# Reading an antibody interface with an anti-sigma-factor antagonist

The target is an anti-sigma-factor antagonist from Alphaproteobacteria.

Target sequence: MKYRFDERGDTLYVNVSDVLTFEDHEVFNPVIQEIEDGPAANVVVDLQELKTVDSAGIGLLLLANDRAKKKGKSFKISNLQGHVAVVAELFKFDQLVDVIN

The binder, an antibody Fv, starts as: VH: EVQLLESGGGLVQPGGSLRLSCAASGFTSDDDLLSWVRQAPGKGLEWVSSINVIGGNTYYADSVKGRFTISRDNSKNTLYLQMNSLRAEDTAVYYCARIPVLFSESEDGMDVWGQGTTVTVSS VL: QAVLTQPASLSASPGASASLTCTLRSGINVGYQVIYWYQQKPGSPPQYLLRYESDSNKQQGSGVPSRFSGSKDASANAGILLISGLQSEDEADYYCMILHKLHAVFGGGTKLTVL

The target site centres on a helical stretch bearing His83, Val86, Val87, Glu89, Leu90 and Phe91. Loops flank it, contributing Gln48, Lys51, Asp54, Gln81, Gly82 and Lys92.

Binder residues are marked VH or VL and numbered sequentially along each chain; unmarked residues belong to the target. All structures and outcomes here are computed at the interface, not measured. Each round is compared with the reference, the best design so far.

## VL Ser56Asn and VL Leu102Phe

What happens with asparagine in CDR-L2 and an aromatic ring in CDR-L3? The pair is predicted to bind worse.

VL Leu102 rests against Val86 and Glu89, while VL Ser56 has no steady partner. The ring may fit less neatly, but the variant cannot be placed reliably, and the two mutations' effects cannot be separated.

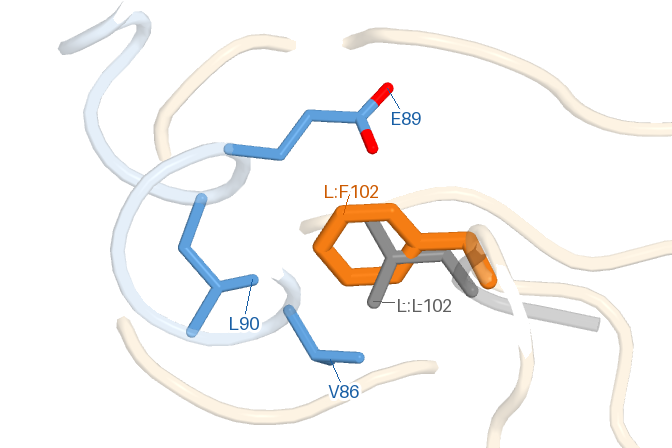
VL Leu102Phe beside Val86, Glu89 and Leu90, with the old side chain gray, the new one orange and target residues blue. Only one of the repeated predictions is pictured each time, with dashes for its possible hydrogen bonds; the description keeps to bonds found in a majority of the models.

## VH Leu102Thr and VL Ser56Met

How does threonine in CDR-H3 fare alongside methionine in CDR-L2? The modelled interaction gets much weaker.

VH Leu102 lies against Asp54, Val87 and Phe91. A shorter, more polar threonine would probably cover that largely hydrophobic patch poorly. The new binding geometry is uncertain, however, and the methionine may contribute too.

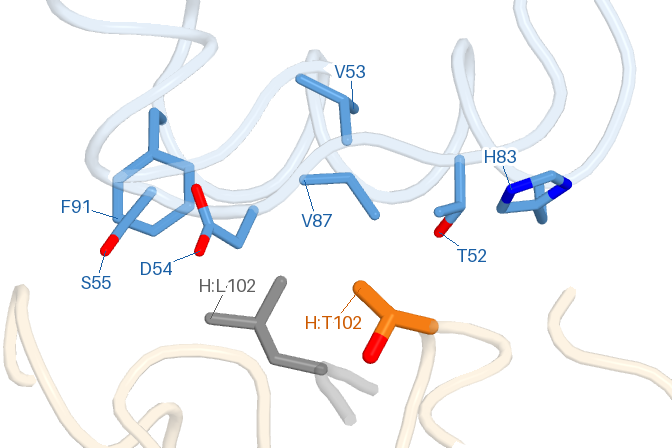
VH Leu102Thr with nearby target residues, including Asp54, Val87 and Phe91.

## VH Ile54Leu

Does moving a single methyl branch in CDR-H2 matter? It does: this variant ranks lower.

VH Ile54 leans on Phe91. Leucine has the same size and similar hydrophobicity, which points to shape as the cause, though there is no dependable model of its contacts.

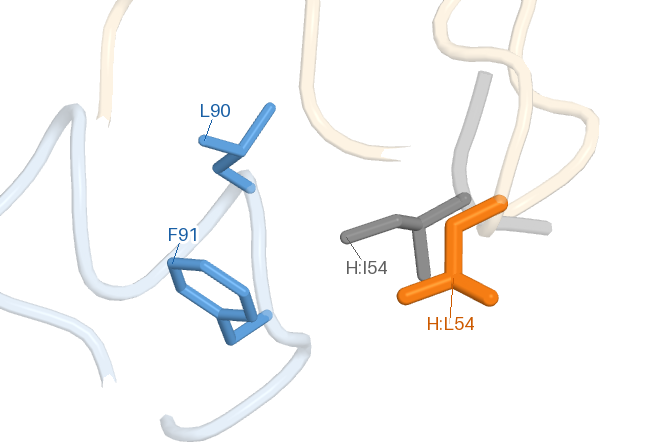
VH Ile54Leu, laid onto the reference pose, near Leu90 and Phe91.

## VH Val101Phe and VL Glu53Asp

What about a larger side chain in CDR-H3 and a shorter acid in CDR-L2? Together they are predicted to destabilize the complex greatly.

In the reference, VH Val101 meets Leu90 and VL Glu53 meets Lys51. Phenylalanine could crowd the helix, and aspartate could fall short of the lysine. Without a trustworthy structure, both remain possible.

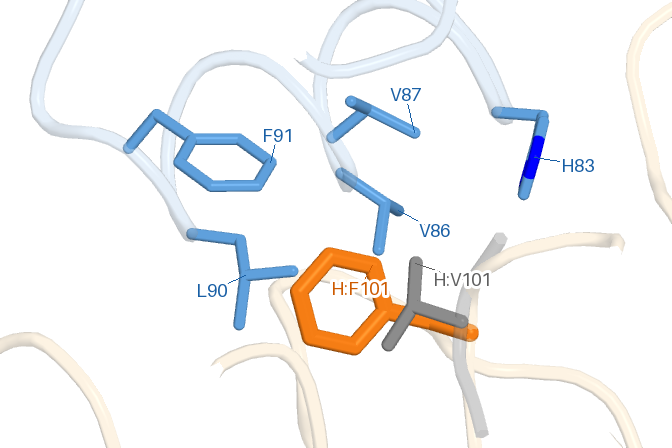
VH Val101Phe, superimposed on the reference pose, with Val86, Val87, Leu90 and Phe91.

## VL Leu102Asn

Suppose this CDR-L3 leucine becomes an amide of similar shape: what follows? The result is a far poorer predicted binder.

The variant's placement is unresolved, but leucine's contact with Val86 and Glu89 suggests an explanation. Asparagine offers less nonpolar surface, and burying its amide is costly without hydrogen-bond partners.

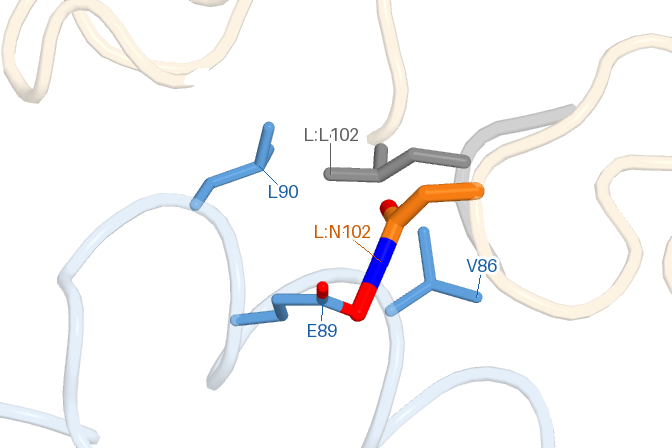
VL Leu102Asn next to Val86, Glu89 and Leu90.

## VH Asn57Thr and VL Leu99Tyr

Where does a design with threonine in CDR-H2 and tyrosine in CDR-L3 land? It ranks far lower.

VH Asn57 only grazes Lys92, whereas VL Leu99 sits against Val86. Tyrosine may be too bulky there, but neither mutation is tested alone and no clear bound arrangement emerges.

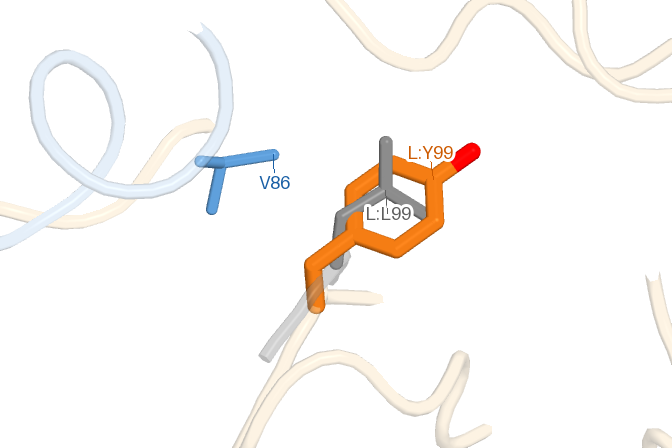
VL Leu99Tyr, overlaid on the reference pose, beside Val86.

## VL Glu53Leu

What comes of trading the CDR-L2 acid for a hydrocarbon? The mutation is predicted to stabilize the complex, and this design becomes the reference.

Both glutamate and leucine lie against Lys51. An acid might seem the natural partner, but lysine also has a long nonpolar stem. Leucine plausibly suits that stem and is cheaper to remove from water.

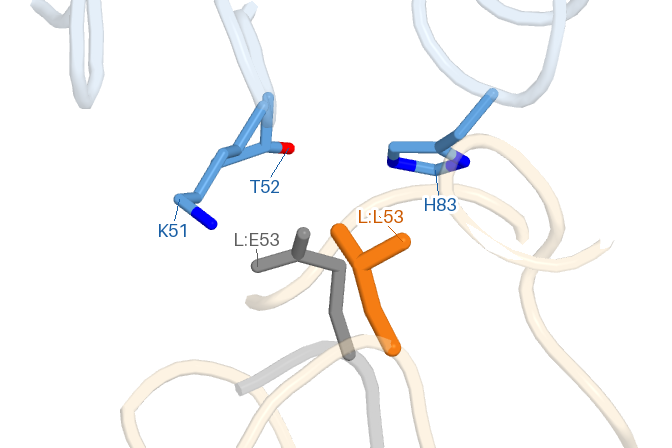
VL Glu53Leu with Lys51, Thr52 and His83.

## VH Leu33His and VH Val101Ile

How do histidine in CDR-H1 and one extra carbon in CDR-H3 play out? This variant is predicted to bind much worse.

VH Leu33 makes no consistent target contact, so histidine might act indirectly through loop shape. Isoleucine might overfill the space that VH Val101 occupies beside Leu90. The model is too uncertain to tell.

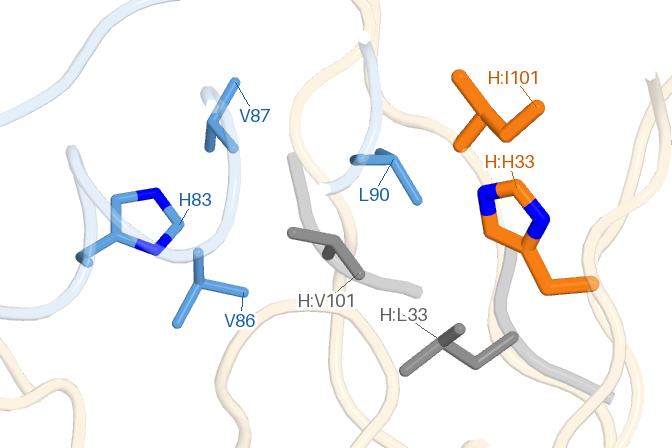
VH Val101Ile and VH Leu33His, laid onto the reference pose, with His83, Val86, Val87 and Leu90.

## VH Ile54Val

And if the CDR-H2 isoleucine loses a carbon? Predicted binding is about unchanged, and the reference keeps isoleucine.

Valine gives up the steady contact with Phe91, so that contact appears dispensable. Valine and isoleucine both branch at the beta carbon, unlike the lower-ranking leucine, suggesting that shape near the backbone matters more than reach.

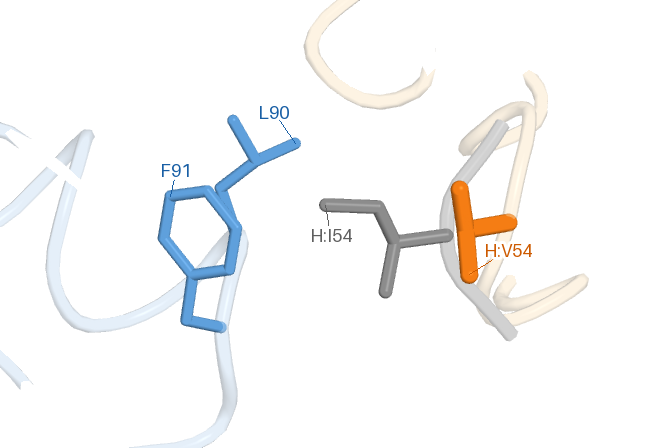
VH Ile54Val near Leu90 and Phe91.

## VL Leu99Asn

Can asparagine stand in for this CDR-L3 leucine? The modelled interaction becomes far weaker.

Asparagine still sits against Val86, so a lost contact does not explain the drop. Chemistry probably does: a valine side chain cannot replace the hydrogen bonds that an amide makes with water.

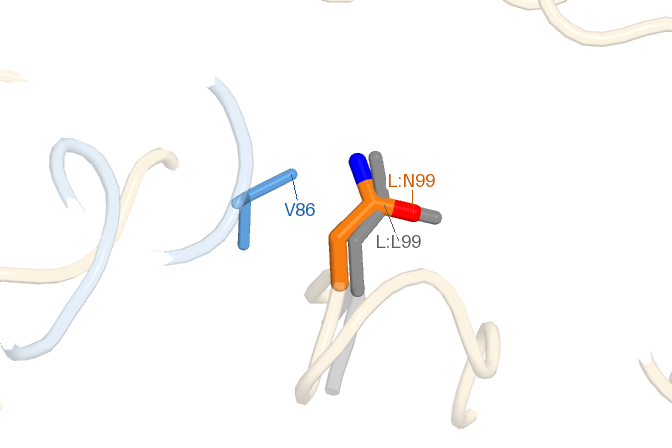
VL Leu99Asn beside Val86.

## VH Val101Leu

What does leucine do in place of the CDR-H3 valine, with nothing else altered? It makes a much poorer predicted binder.

Valine fits against Leu90, while the leucine variant has no convincing placement. Both are hydrophobic, so the likely difficulty is added length or different branching.

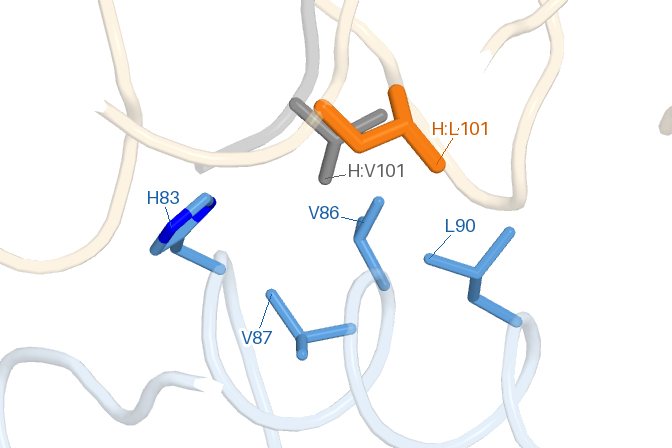
VH Val101Leu with His83, Val86, Val87 and Leu90.

## VH Asp31Glu and VL Gln33Glu

What is the effect of glutamate in both CDR-H1 and CDR-L1? The pair ranks higher, and both mutations join the reference.

VH Asp31 brushes Leu90, and the longer glutamate also reaches lightly to Ser55. VL residue 33 skims Gly82 before and after. Extra reach or altered charge may help, but such faint contacts explain little, and neither mutation can take the credit alone.

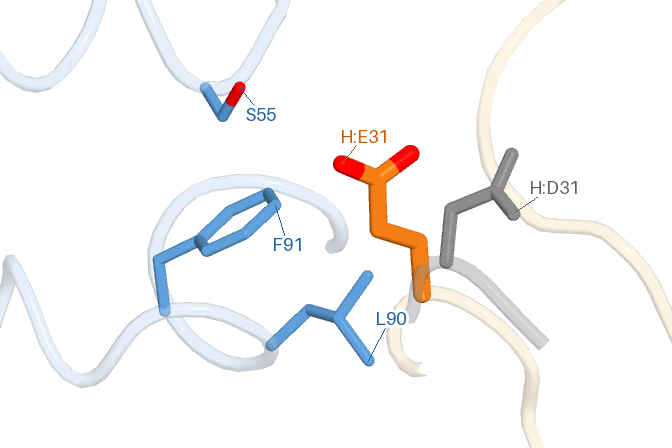
VH Asp31Glu near Ser55, Leu90 and Phe91.

## VH Gly55Thr

What happens when a CDR-H2 glycine acquires a side chain? The modelled interaction gets stronger, and threonine is carried forward.

Glycine hardly reaches Lys92, whereas threonine settles against it. Neighbouring VH Ile54 also gains contact with Leu90. Threonine may both supply surface and steady the loop against the target.

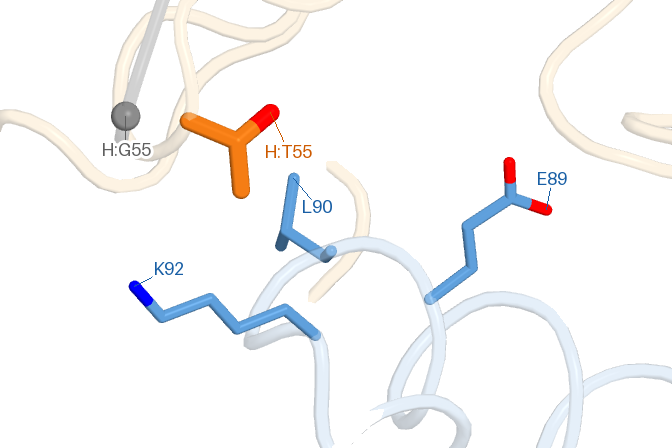
VH Gly55Thr with Glu89, Leu90 and Lys92.

## VH Leu102Phe

How does an aromatic ring compare with the CDR-H3 leucine? The variant is predicted to bind worse.

In the current reference, VH Leu102 contacts Val87 and Phe91. Phenylalanine keeps these and adds Asp54 and Leu90, so touching more residues is no guarantee of a better fit. Crowding, or shielding Asp54 from water, could offset the added surface.

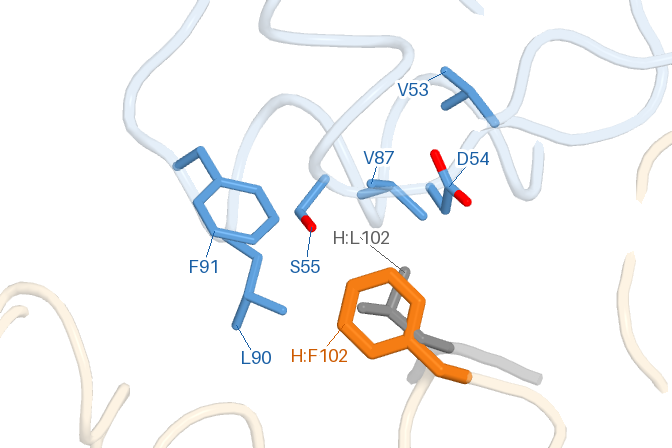
VH Leu102Phe among target residues including Asp54, Val87, Leu90 and Phe91.

## VH Ile54Tyr and VL Lys101Tyr

What do tyrosines in CDR-H2 and CDR-L3 bring? They are predicted to destabilize the complex substantially.

VH Tyr54 retains isoleucine's contact with Phe91 but loses Leu90. VL residue 101 stays at the fringe of Val86 and Glu89. The lost packing may matter, but so may removing a positive charge near Glu89.

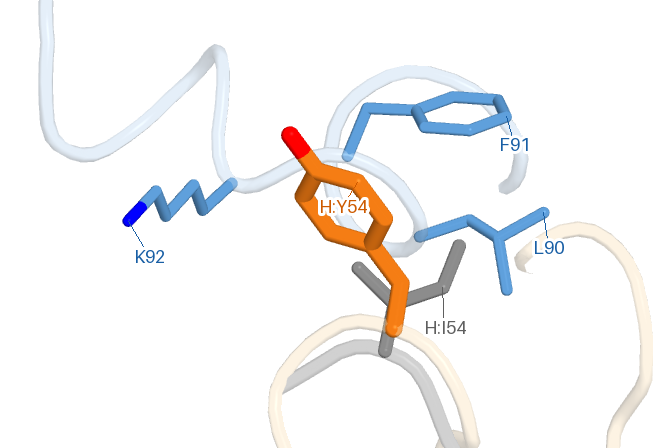
VH Ile54Tyr beside Leu90, Phe91 and Lys92.

## VH Val101Met

Does a flexible, unbranched side chain suit this CDR-H3 position? Methionine ranks far lower.

VH Val101 now nestles among Val86, Val87 and Leu90. The variant's contacts cannot be read with confidence, but the outcome, like leucine's, suggests little room for a longer chain.

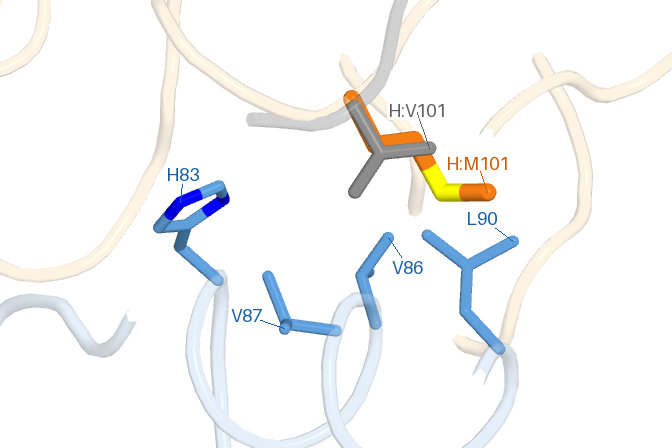
VH Val101Met with His83, Val86, Val87 and Leu90.

## VH Thr55Pro and VH Val101Thr

What results from proline in CDR-H2 and a valine-sized polar residue in CDR-H3? This design is a far poorer predicted binder.

Proline only grazes Lys92, and VH Thr101 keeps Val86 and Leu90 but loses Val87. VH Ile54 also parts from Leu90, and VH Leu102 from Phe91. There are gains: VH Glu31 hydrogen-bonds to Ser55, VL Tyr32 meets Lys51 and VL Leu102 meets Leu90. These apparently fail to compensate for looser central packing, which either mutation could cause.

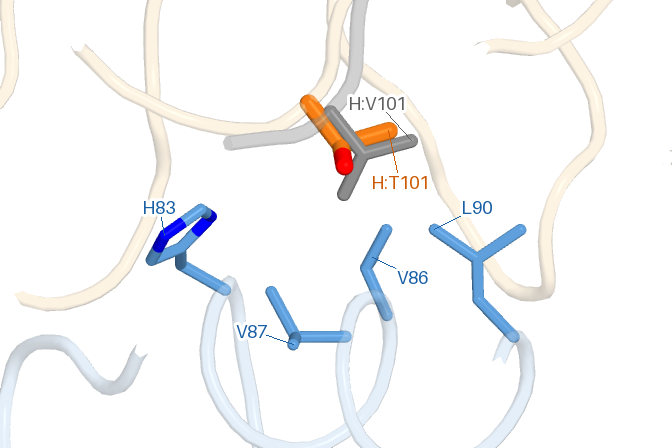
VH Val101Thr near His83, Val86, Val87 and Leu90.

## The final design and what the target wants

The best design overall carries VH Asp31Glu, VH Gly55Thr, VL Gln33Glu and VL Glu53Leu, and is predicted to bind far better than the start.

Final sequence: VH: EVQLLESGGGLVQPGGSLRLSCAASGFTSDEDLLSWVRQAPGKGLEWVSSINVITGNTYYADSVKGRFTISRDNSKNTLYLQMNSLRAEDTAVYYCARIPVLFSESEDGMDVWGQGTTVTVSS VL: QAVLTQPASLSASPGASASLTCTLRSGINVGYEVIYWYQQKPGSPPQYLLRYLSDSNKQQGSGVPSRFSGSKDASANAGILLISGLQSEDEADYYCMILHKLHAVFGGGTKLTVL

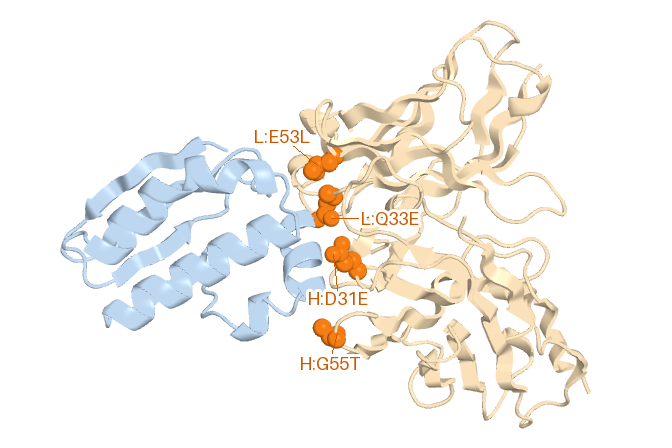
The whole final complex, with the target pale blue, the binder pale orange and side chains that differ from the start as orange spheres.

The final interface is modelled with confidence, and its centre is hydrophobic. VH Val101 contacts Val86, Val87 and Leu90, while VH Leu102 covers Val87 and Phe91. VL Leu99 meets Val86, and VL Leu102 lies along Glu89. The predictions favor valine at VH 101 and leucine at the other three positions.

Around this centre, VH Asn52 hydrogen-bonds to the Leu90 backbone and VH Tyr59 to Glu89. VL Tyr32 bonds to the Gln48 backbone and pairs backbone to backbone with His83, against which VH Phe103 and VL Val34 also rest. These binder positions are never varied, so their importance is inferred from structure alone.

At the rim, the predictions favor uncharged packing against the target's lysines, with VL Leu53 on Lys51 and VH Thr55 on Lys92. They also favor isoleucine or valine at VH 54, and the glutamates at VH 31 and VL 33 as a pair, the former finishing against Phe91.

They disfavor longer side chains at VH 101, phenylalanine at VH 102, and asparagine in place of either CDR-L3 leucine. Overall, the predictions favor keeping closely fitted aliphatic residues against the helix and refining the contacts around its edges.